Designing a minibinder against a Hyphomicrobium DUF3617 protein

Consider a glutamate on a loop of our target, a DUF3617 family protein from an unclassified Hyphomicrobium. It sits beside an isoleucine, an acid next to a greasy patch, and two helices of our 75-residue starting binder reach toward it.

Here is the target, possibly one domain of the full protein: MIAACVVNAMIGFAALPAQAADFAGTWAADLAQCKTGQDSQDAPLVLTAKGYDQHEAHCTFDGLKSSGAGEWSGKAACSIEGDQQSIDVTLTVSGDTLTLTEDGAARDLLRCP

And here is the starting binder: MVVFMLRTARRIERLLDEYEKSGKNPEERRRIIAALQLRASRLQIAMGKVDPKENAELIRYIREILARVRAVLNQ

Structure prediction before any mutation:
């Protein structure tokens, strides 16, 4: 009986998010952008578990939570071309497509090879 | 925010001019389109963060700029 309680407690700790590897990578509106440097206006999005960077924008996630298969949402603290913004972010991954929604503005991006 | 929106709109206007001057070079047009998409998205986000009653004229200008971008993106 006591061992079953320990097993149940360990099952409760399986709530670690699986978000880091699933959406991490380089993403671009056009695959020709994938090797473009971050100083160019057509730079790709570089996305990690901690945030993302794209041409003069640097965002750090403040608590992403999974909201279903292939979907994460939370807030991001961003520096966008020198302007500090807090935005609501949703990441949706379906195959090789990422939909990044920033304060309701959606962009569809392709996974870079 | 207002300074950011005006600066971004001016950058979009320059990109639209570059698009018109790019001729038929598909690589150059593609790069300009990618830049337009990014900056238009940032401008649209910023527009949602200002009081529309206090910024009606700015928002009208921004909406005109974004309409020009949509016309290019739908070609």
């Amino acid at each position: 009986m006591i061992a079953a309680c320990v097993v149940n407690a360990m099952i409760g700790f399986a709530a670690l998010p699986a978000q880091a590897a699933d959406f991490a990578g380089t993403w671009a509106a056009d695959l020709a952008q994938c090797k473009t440097g971050q100083d160019s206006q057509d730079a790709p999005l570089v996305l990690t578990a901690k945030g993302y960077d794209q041409h003069e924008a640097h965002c750090t996630f403040d608590g992403l939570k999974s909201s279903g298969a292939g979907e994460w949402s939370g807030k991001a603290a961003c520096s966008i071309e020198g302007d500090q913004q807090s935005i609501d972010v949703t990441l949706t991954v379906s195959g090789d497509t990422l939909t990044l929604t920033e304060d309701g503005a959606a962009r569809d991006l392709l996974r870079c090879p | 925010m207002v300074v950011f929106m005006l600066r971004t709109a001016r950058r979009i206007e320059r990109l639209l001019d570059e698009y018109e001057k790019s001729g038929k070079n598909p690589e150059e047009r593609r790069r300009i389109i990618a830049a337009l998409q990014l900056r238009a998205s940032r401008l649209q986000i910023a527009m949602g963060k200002v009081d529309p009653k206090e910024n009606a004229e700015l928002i009208r200008y921004i909406r005109e700029i974004l309409a020009r971008v949509r016309a290019v993106l739908n070609q």

That glutamate is the target's E81, and it forms salt bridges with binder R11 on the first helix and R39 and R42 on the second. The second helix also runs past target Q41, D42, Q54 and H55 and on to E102 and A105. All structures here are computed, and each mutation's effect is inferred from how a prediction rates the interface, not measured. Mutations are always in the binder, and each round is compared with the baseline, the best design so far.

We begin with R31K/A35H, and predicted binding is weaker. Both positions are on the second helix, where the old residues rest against target D42 and Q41, respectively. The lysine forms a salt bridge to D42 and the histidine adds a hydrogen bond to it, but binder R11 loses its salt bridge to target E56. We cannot say which mutation is responsible, and we keep neither.

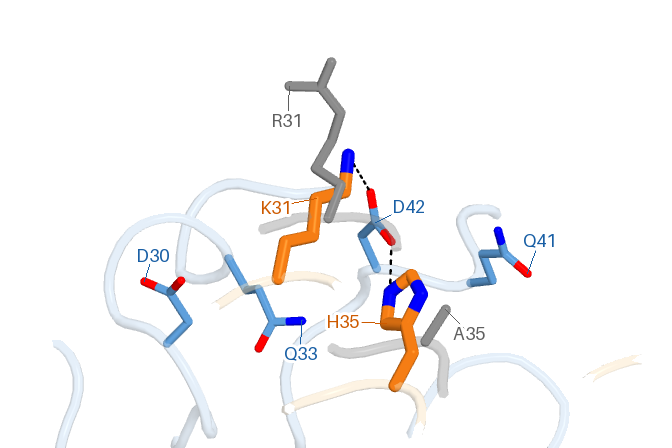
R31K/A35H near target Q41 and D42, with old side chains in gray, new ones in orange and target residues in blue. The close-ups each come from a single predicted structure, whose polar contacts are dashed; only those that persist from model to model count as bonds in the text.

Next comes R30Q, which is predicted to be deleterious. The arginine, on the second helix, only grazes target D30 and A32, and the glutamine only grazes D30. Removing a positive charge near an aspartate may matter, and binder A34 and A35 lose contacts too, but the local change explains little. The arginine stays.

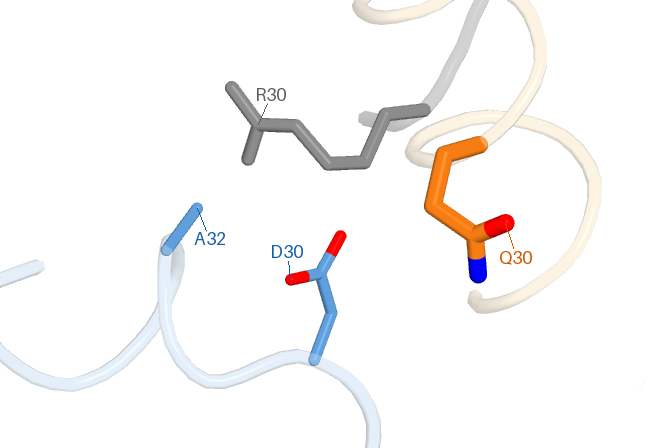
R30Q beside target D30 and A32.

With R42M, predicted binding is much weaker. This arginine in the second helix hydrogen-bonds to the backbone of target Q54 and H55, lies against I80 and pairs with E81. With methionine, the binder cannot be placed reliably, so we have no new contacts to read. Perhaps a nonpolar side chain is a poor neighbor for those polar groups. We keep the baseline.

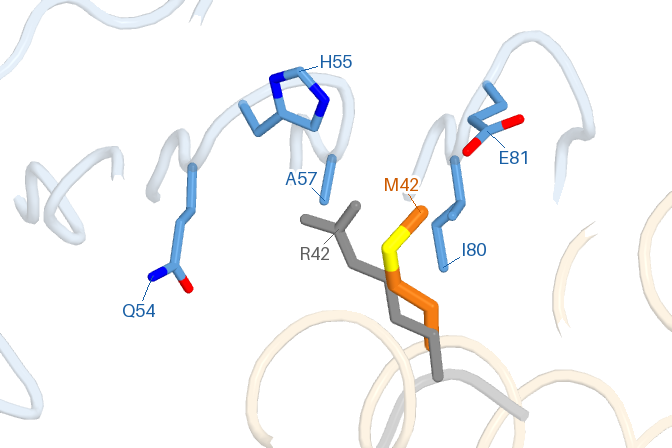
R42M among target Q54, H55, I80 and E81.

Now S41Y/I45R, and predicted binding is much stronger. The positions are a turn apart on the second helix. Where serine hardly reaches the target, tyrosine lies across E102, A105 and R107 and hydrogen-bonds to E102 and the backbone of A105. The arginine keeps the isoleucine's contacts with target E102 and A105 and adds a hydrogen bond to Q85. Filling an underused surface plausibly helps, though the credit belongs to the pair. This is our new baseline.

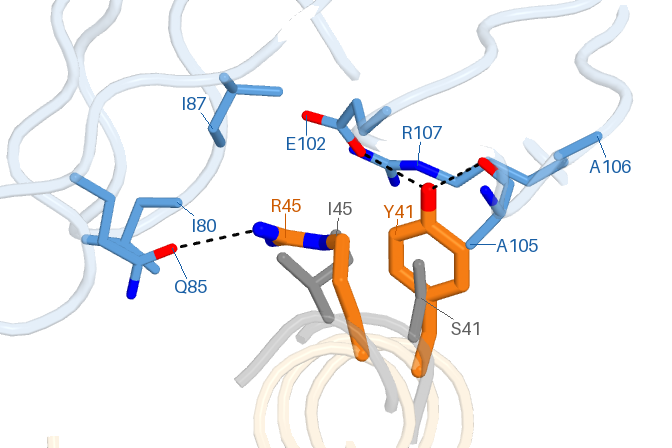
S41Y/I45R with target Q85, E102, A105 and R107.

L38K is predicted to be strongly deleterious. The leucine, in the middle of the second helix, sits against target Q54. Lysine gives that up to hydrogen-bond with target Q41, and binder A34 loses touch with Q33 and D42. The new bonds apparently do not make up for the lost nonpolar packing, so leucine remains.

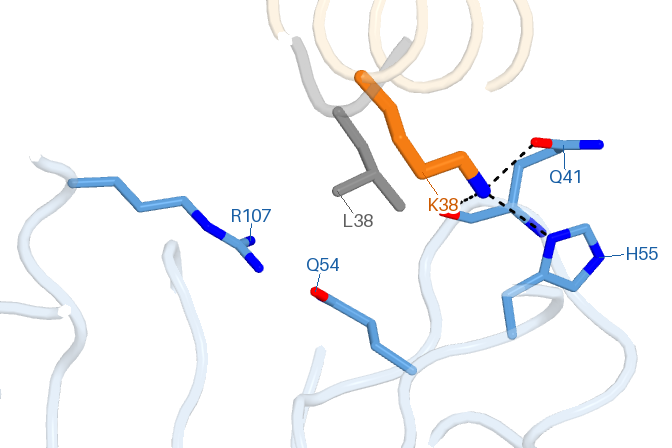
L38K near target Q41, Q54 and H55.

On the first helix we try T8I, which is predicted to be beneficial. Threonine hydrogen-bonds to target E81, whereas isoleucine simply nestles against it, and binder R42 now packs there too. Remember that glutamate has a hydrocarbon stem. With arginines already serving its charge, covering that stem may be worth more than another hydrogen bond. We carry I8 forward.

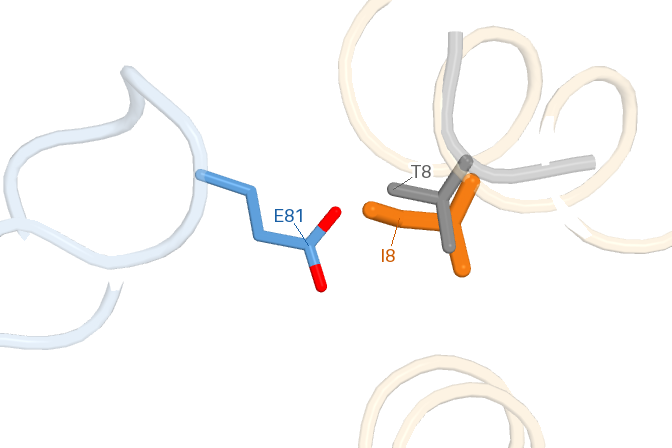
T8I next to target E81.

R10P leaves predicted binding essentially unchanged. Neither residue makes a lasting contact with the target from this spot on the first helix, although binder R39 rearranges its contacts. Proline usually strains a helix, so an indifferent interface is no assurance about the fold. We do not adopt it.

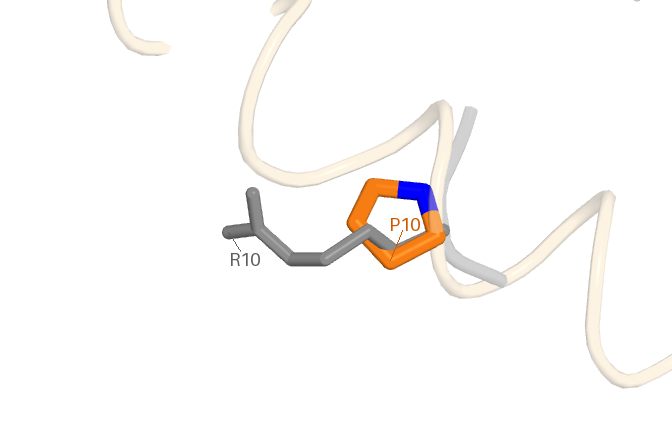
R10P, with no target residue close enough to draw.

For I8Y/Y41F, predicted binding is far weaker. The tyrosine at binder position 8 touches target I80 as well as E81. The phenylalanine at 41 still covers target A105 and R107, but without a hydroxyl it loses the hydrogen bonds to E102 and the A105 backbone. That loss is a tempting explanation, yet extra bulk at position 8 could also be at fault. Both are discarded.

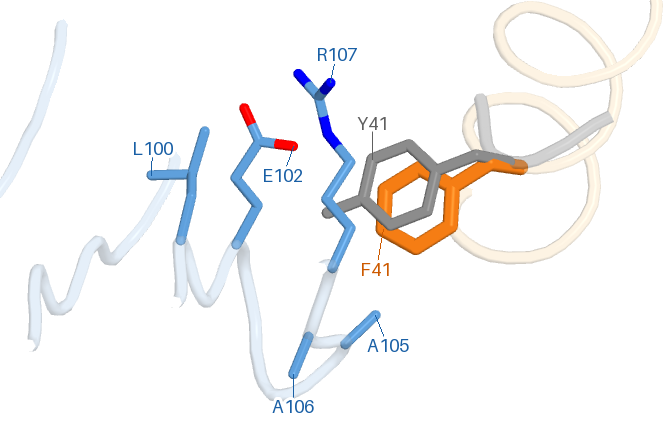
Y41F with target E102, A105, A106 and R107.

Then L38Q, and again predicted binding is much weaker. Glutamine meets target Q54 just as leucine does, but binder R42 loses its hydrogen bond to the H55 backbone and binder A34 parts from target D42. Touching the same neighbor is evidently not enough, and the leucine's nonpolar character may be what counts. The baseline holds.

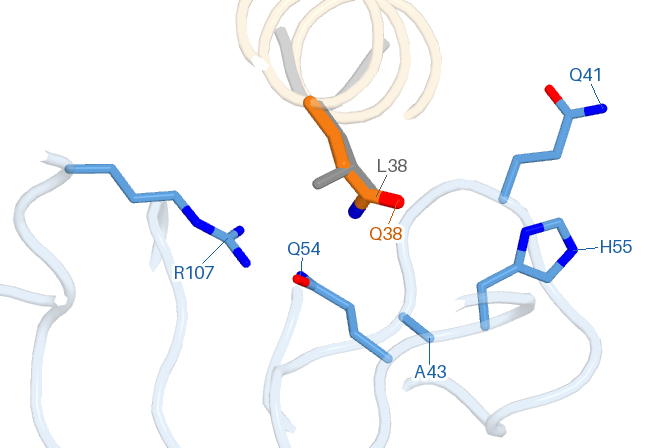
L38Q near target Q41, Q54 and H55.

I65L is predicted to be neutral. This is a conservative swap on the third helix, where neither side chain engages the target, and no contacts change elsewhere. We stay with isoleucine.

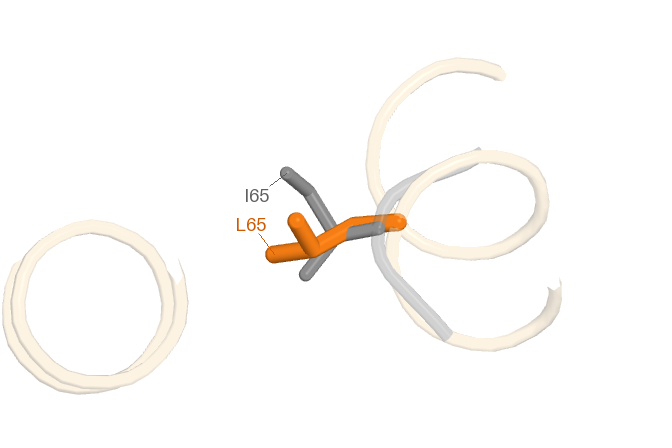
I65L, with no target residue near enough to show.

With F4M, predicted binding is stronger. Near the start of the first helix, phenylalanine touches target I80 and D83, and methionine reaches both of these and E81. Binder M1 also gains a backbone hydrogen bond to D83, and R45 a salt bridge to target D103. A flexible nonpolar chain may follow this loop better than a rigid ring does. M4 joins the baseline.

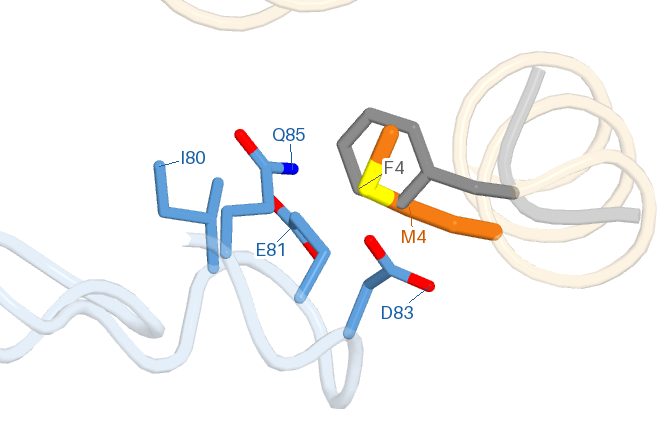
F4M against target I80, E81 and D83.

At the same position, M4R is predicted to be deleterious. You might expect arginine to suit an acidic loop, but it forms no salt bridge. It stays by target D83 and hydrogen-bonds to the G82 backbone, giving up I80 and E81, while binder M1 loses its bond to D83. Nonpolar contact around I80 seems more useful here, and we keep methionine.

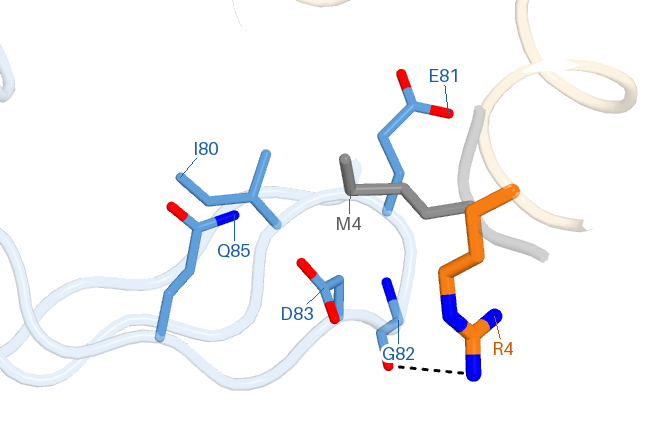
M4R beside target I80, E81, G82 and D83.

R42H makes no real difference to predicted binding. Histidine keeps the contact with target I80 but drops the salt bridge to E81 and the backbone bonds to Q54 and H55. So those bonds look dispensable, at least in this baseline. Histidine may be tolerated because it is polar where methionine is not, though methionine was tried in the starting design and the contacts do not settle the matter. Arginine stays.

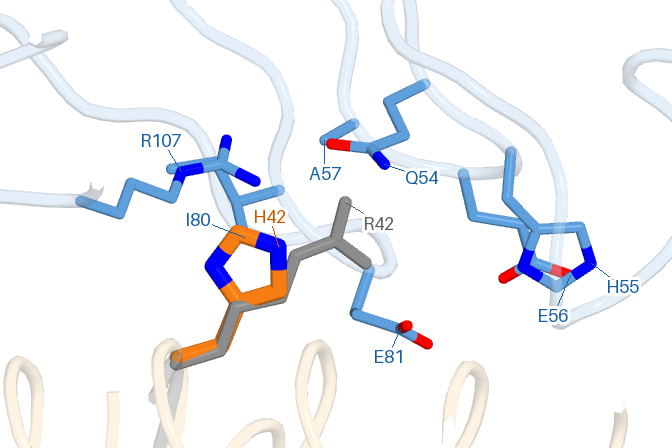
R42H among target Q54, H55, I80 and E81.

We turn to L38M, and predicted binding is weaker. Methionine touches target H55 as well as Q54, but binder R31 loses its salt bridge to target D42, and binder M4 slips off E81. The predicted cost is smaller than with lysine or glutamine, which suggests that being nonpolar helps and that leucine's branched shape matters too. We retain leucine.

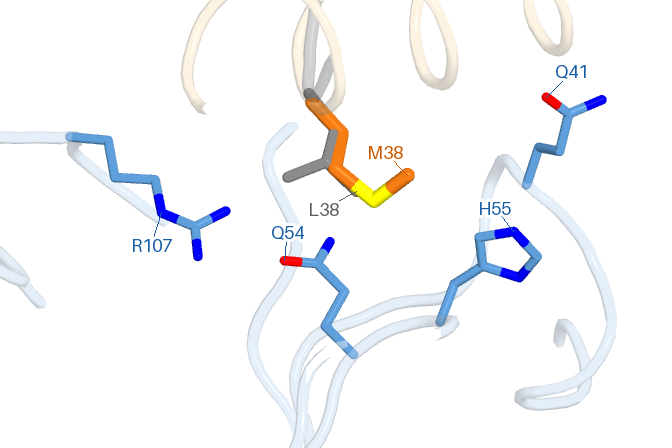
L38M near target Q54 and H55.

R45L is predicted to be neutral. Arginine here hydrogen-bonds to target Q85, pairs with D103 and lies along E102 and A105, while leucine keeps only the E102 contact. Those polar links seem to add little. This points toward the tyrosine as the main contributor in S41Y/I45R, although S41Y is never tested alone. The baseline keeps R45.

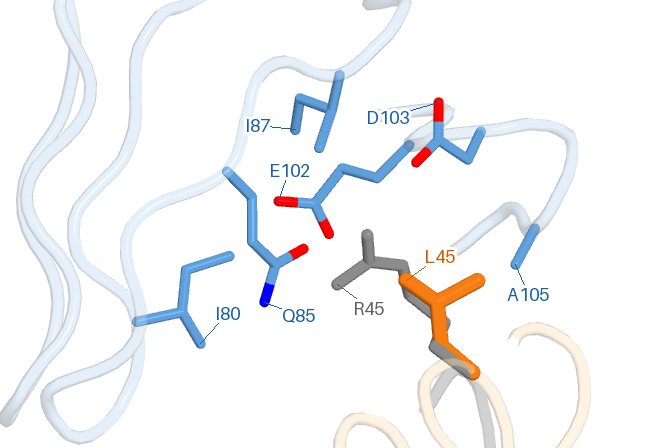
R45L with target Q85, E102, D103 and A105.

For R39F/Y41D, predicted binding is far weaker. In the baseline, binder R39 hydrogen-bonds to target H55 and the Q41 backbone and pairs with E81, while binder Y41 bonds to E102 and covers A105 and R107. The variant yields no trustworthy docked structure. Phenylalanine cannot make the arginine's polar bonds, and aspartate would bring a negative charge near E102, so either could be the cause. Neither is kept.

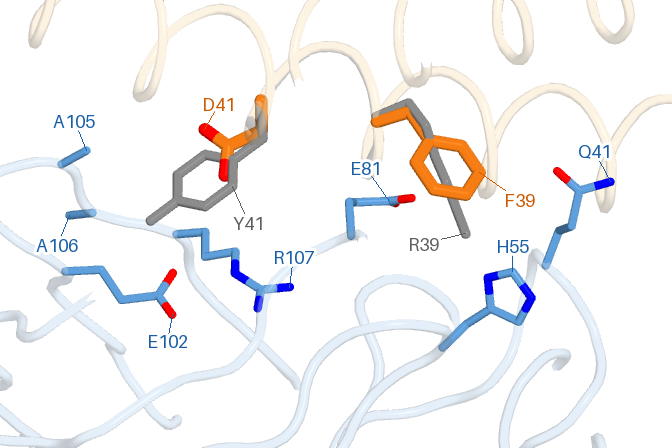
R39F/Y41D laid onto the earlier design's pose, with target Q41, H55, E81, E102, A105 and R107.

L38Q returns, now alongside M4, and is predicted to be strongly deleterious. Glutamine keeps leucine's contact with target Q54 and adds hydrogen bonds to the backbone of Q41 and A43. But binder R39 stops packing against target H55, and binder R42 again loses its bond to that residue's backbone. A polar residue here may unsettle its neighbors, and we leave it behind.

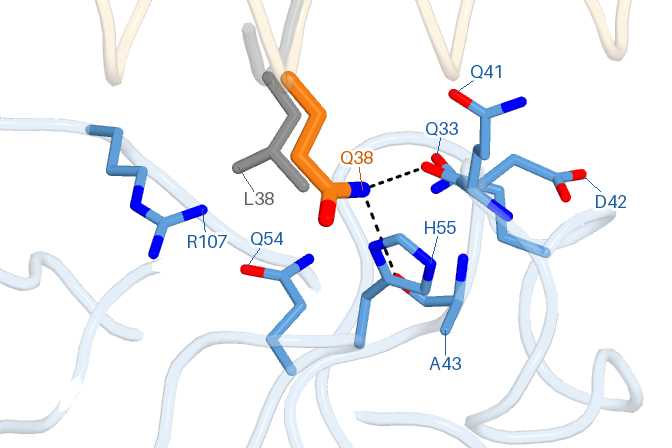
L38Q with target Q41, A43, Q54 and H55.

The best design overall therefore carries F4M/T8I/S41Y/I45R. Its interface is modelled with confidence, and its predicted binding is much stronger than that of the starting design.

Here is its sequence: MVVMMLRIARRIERLLDEYEKSGKNPEERRRIIAALQLRAYRLQRAMGKVDPKENAELIRYIREILARVRAVLNQ

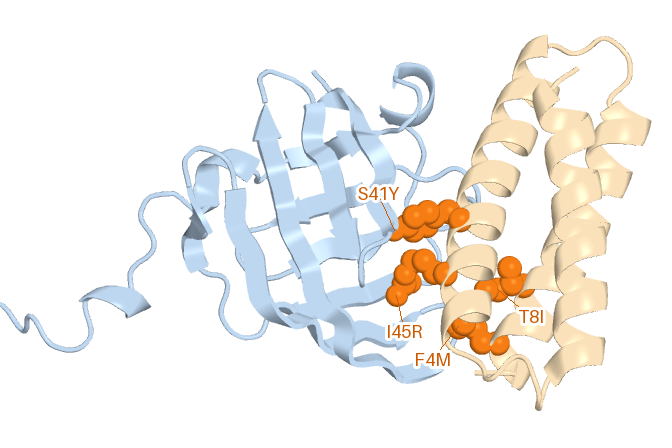
The final complex, with the target in pale blue, the binder in pale orange and the side chains that differ from the start as orange spheres.

So what does this target want? At its I80, E81 and D83, the predictions favor nonpolar side chains from the first helix, methionine at binder position 4 and isoleucine at 8, with binder R11 and R39 meeting the charge of E81. Against target Q54 they favor leucine at 38, ahead of every replacement tried. Over target E102, A105 and R107 they favor tyrosine at 41, offering both a ring and a hydroxyl, though the evidence for 39 and 41 comes from paired mutations. Position 42 accepts arginine or histidine, 45 accepts arginine or leucine, and arginine is preferred to glutamine at 30.

The predictions argue against polar or charged residues at 38, arginine at 4, methionine at 42, and the pairs R31K/A35H, I8Y/Y41F and R39F/Y41D. Changes at 10 and 65, away from the target, offer no gain. Even on this acidic surface, they do not favor trading a well-fitted nonpolar side chain for an extra hydrogen bond.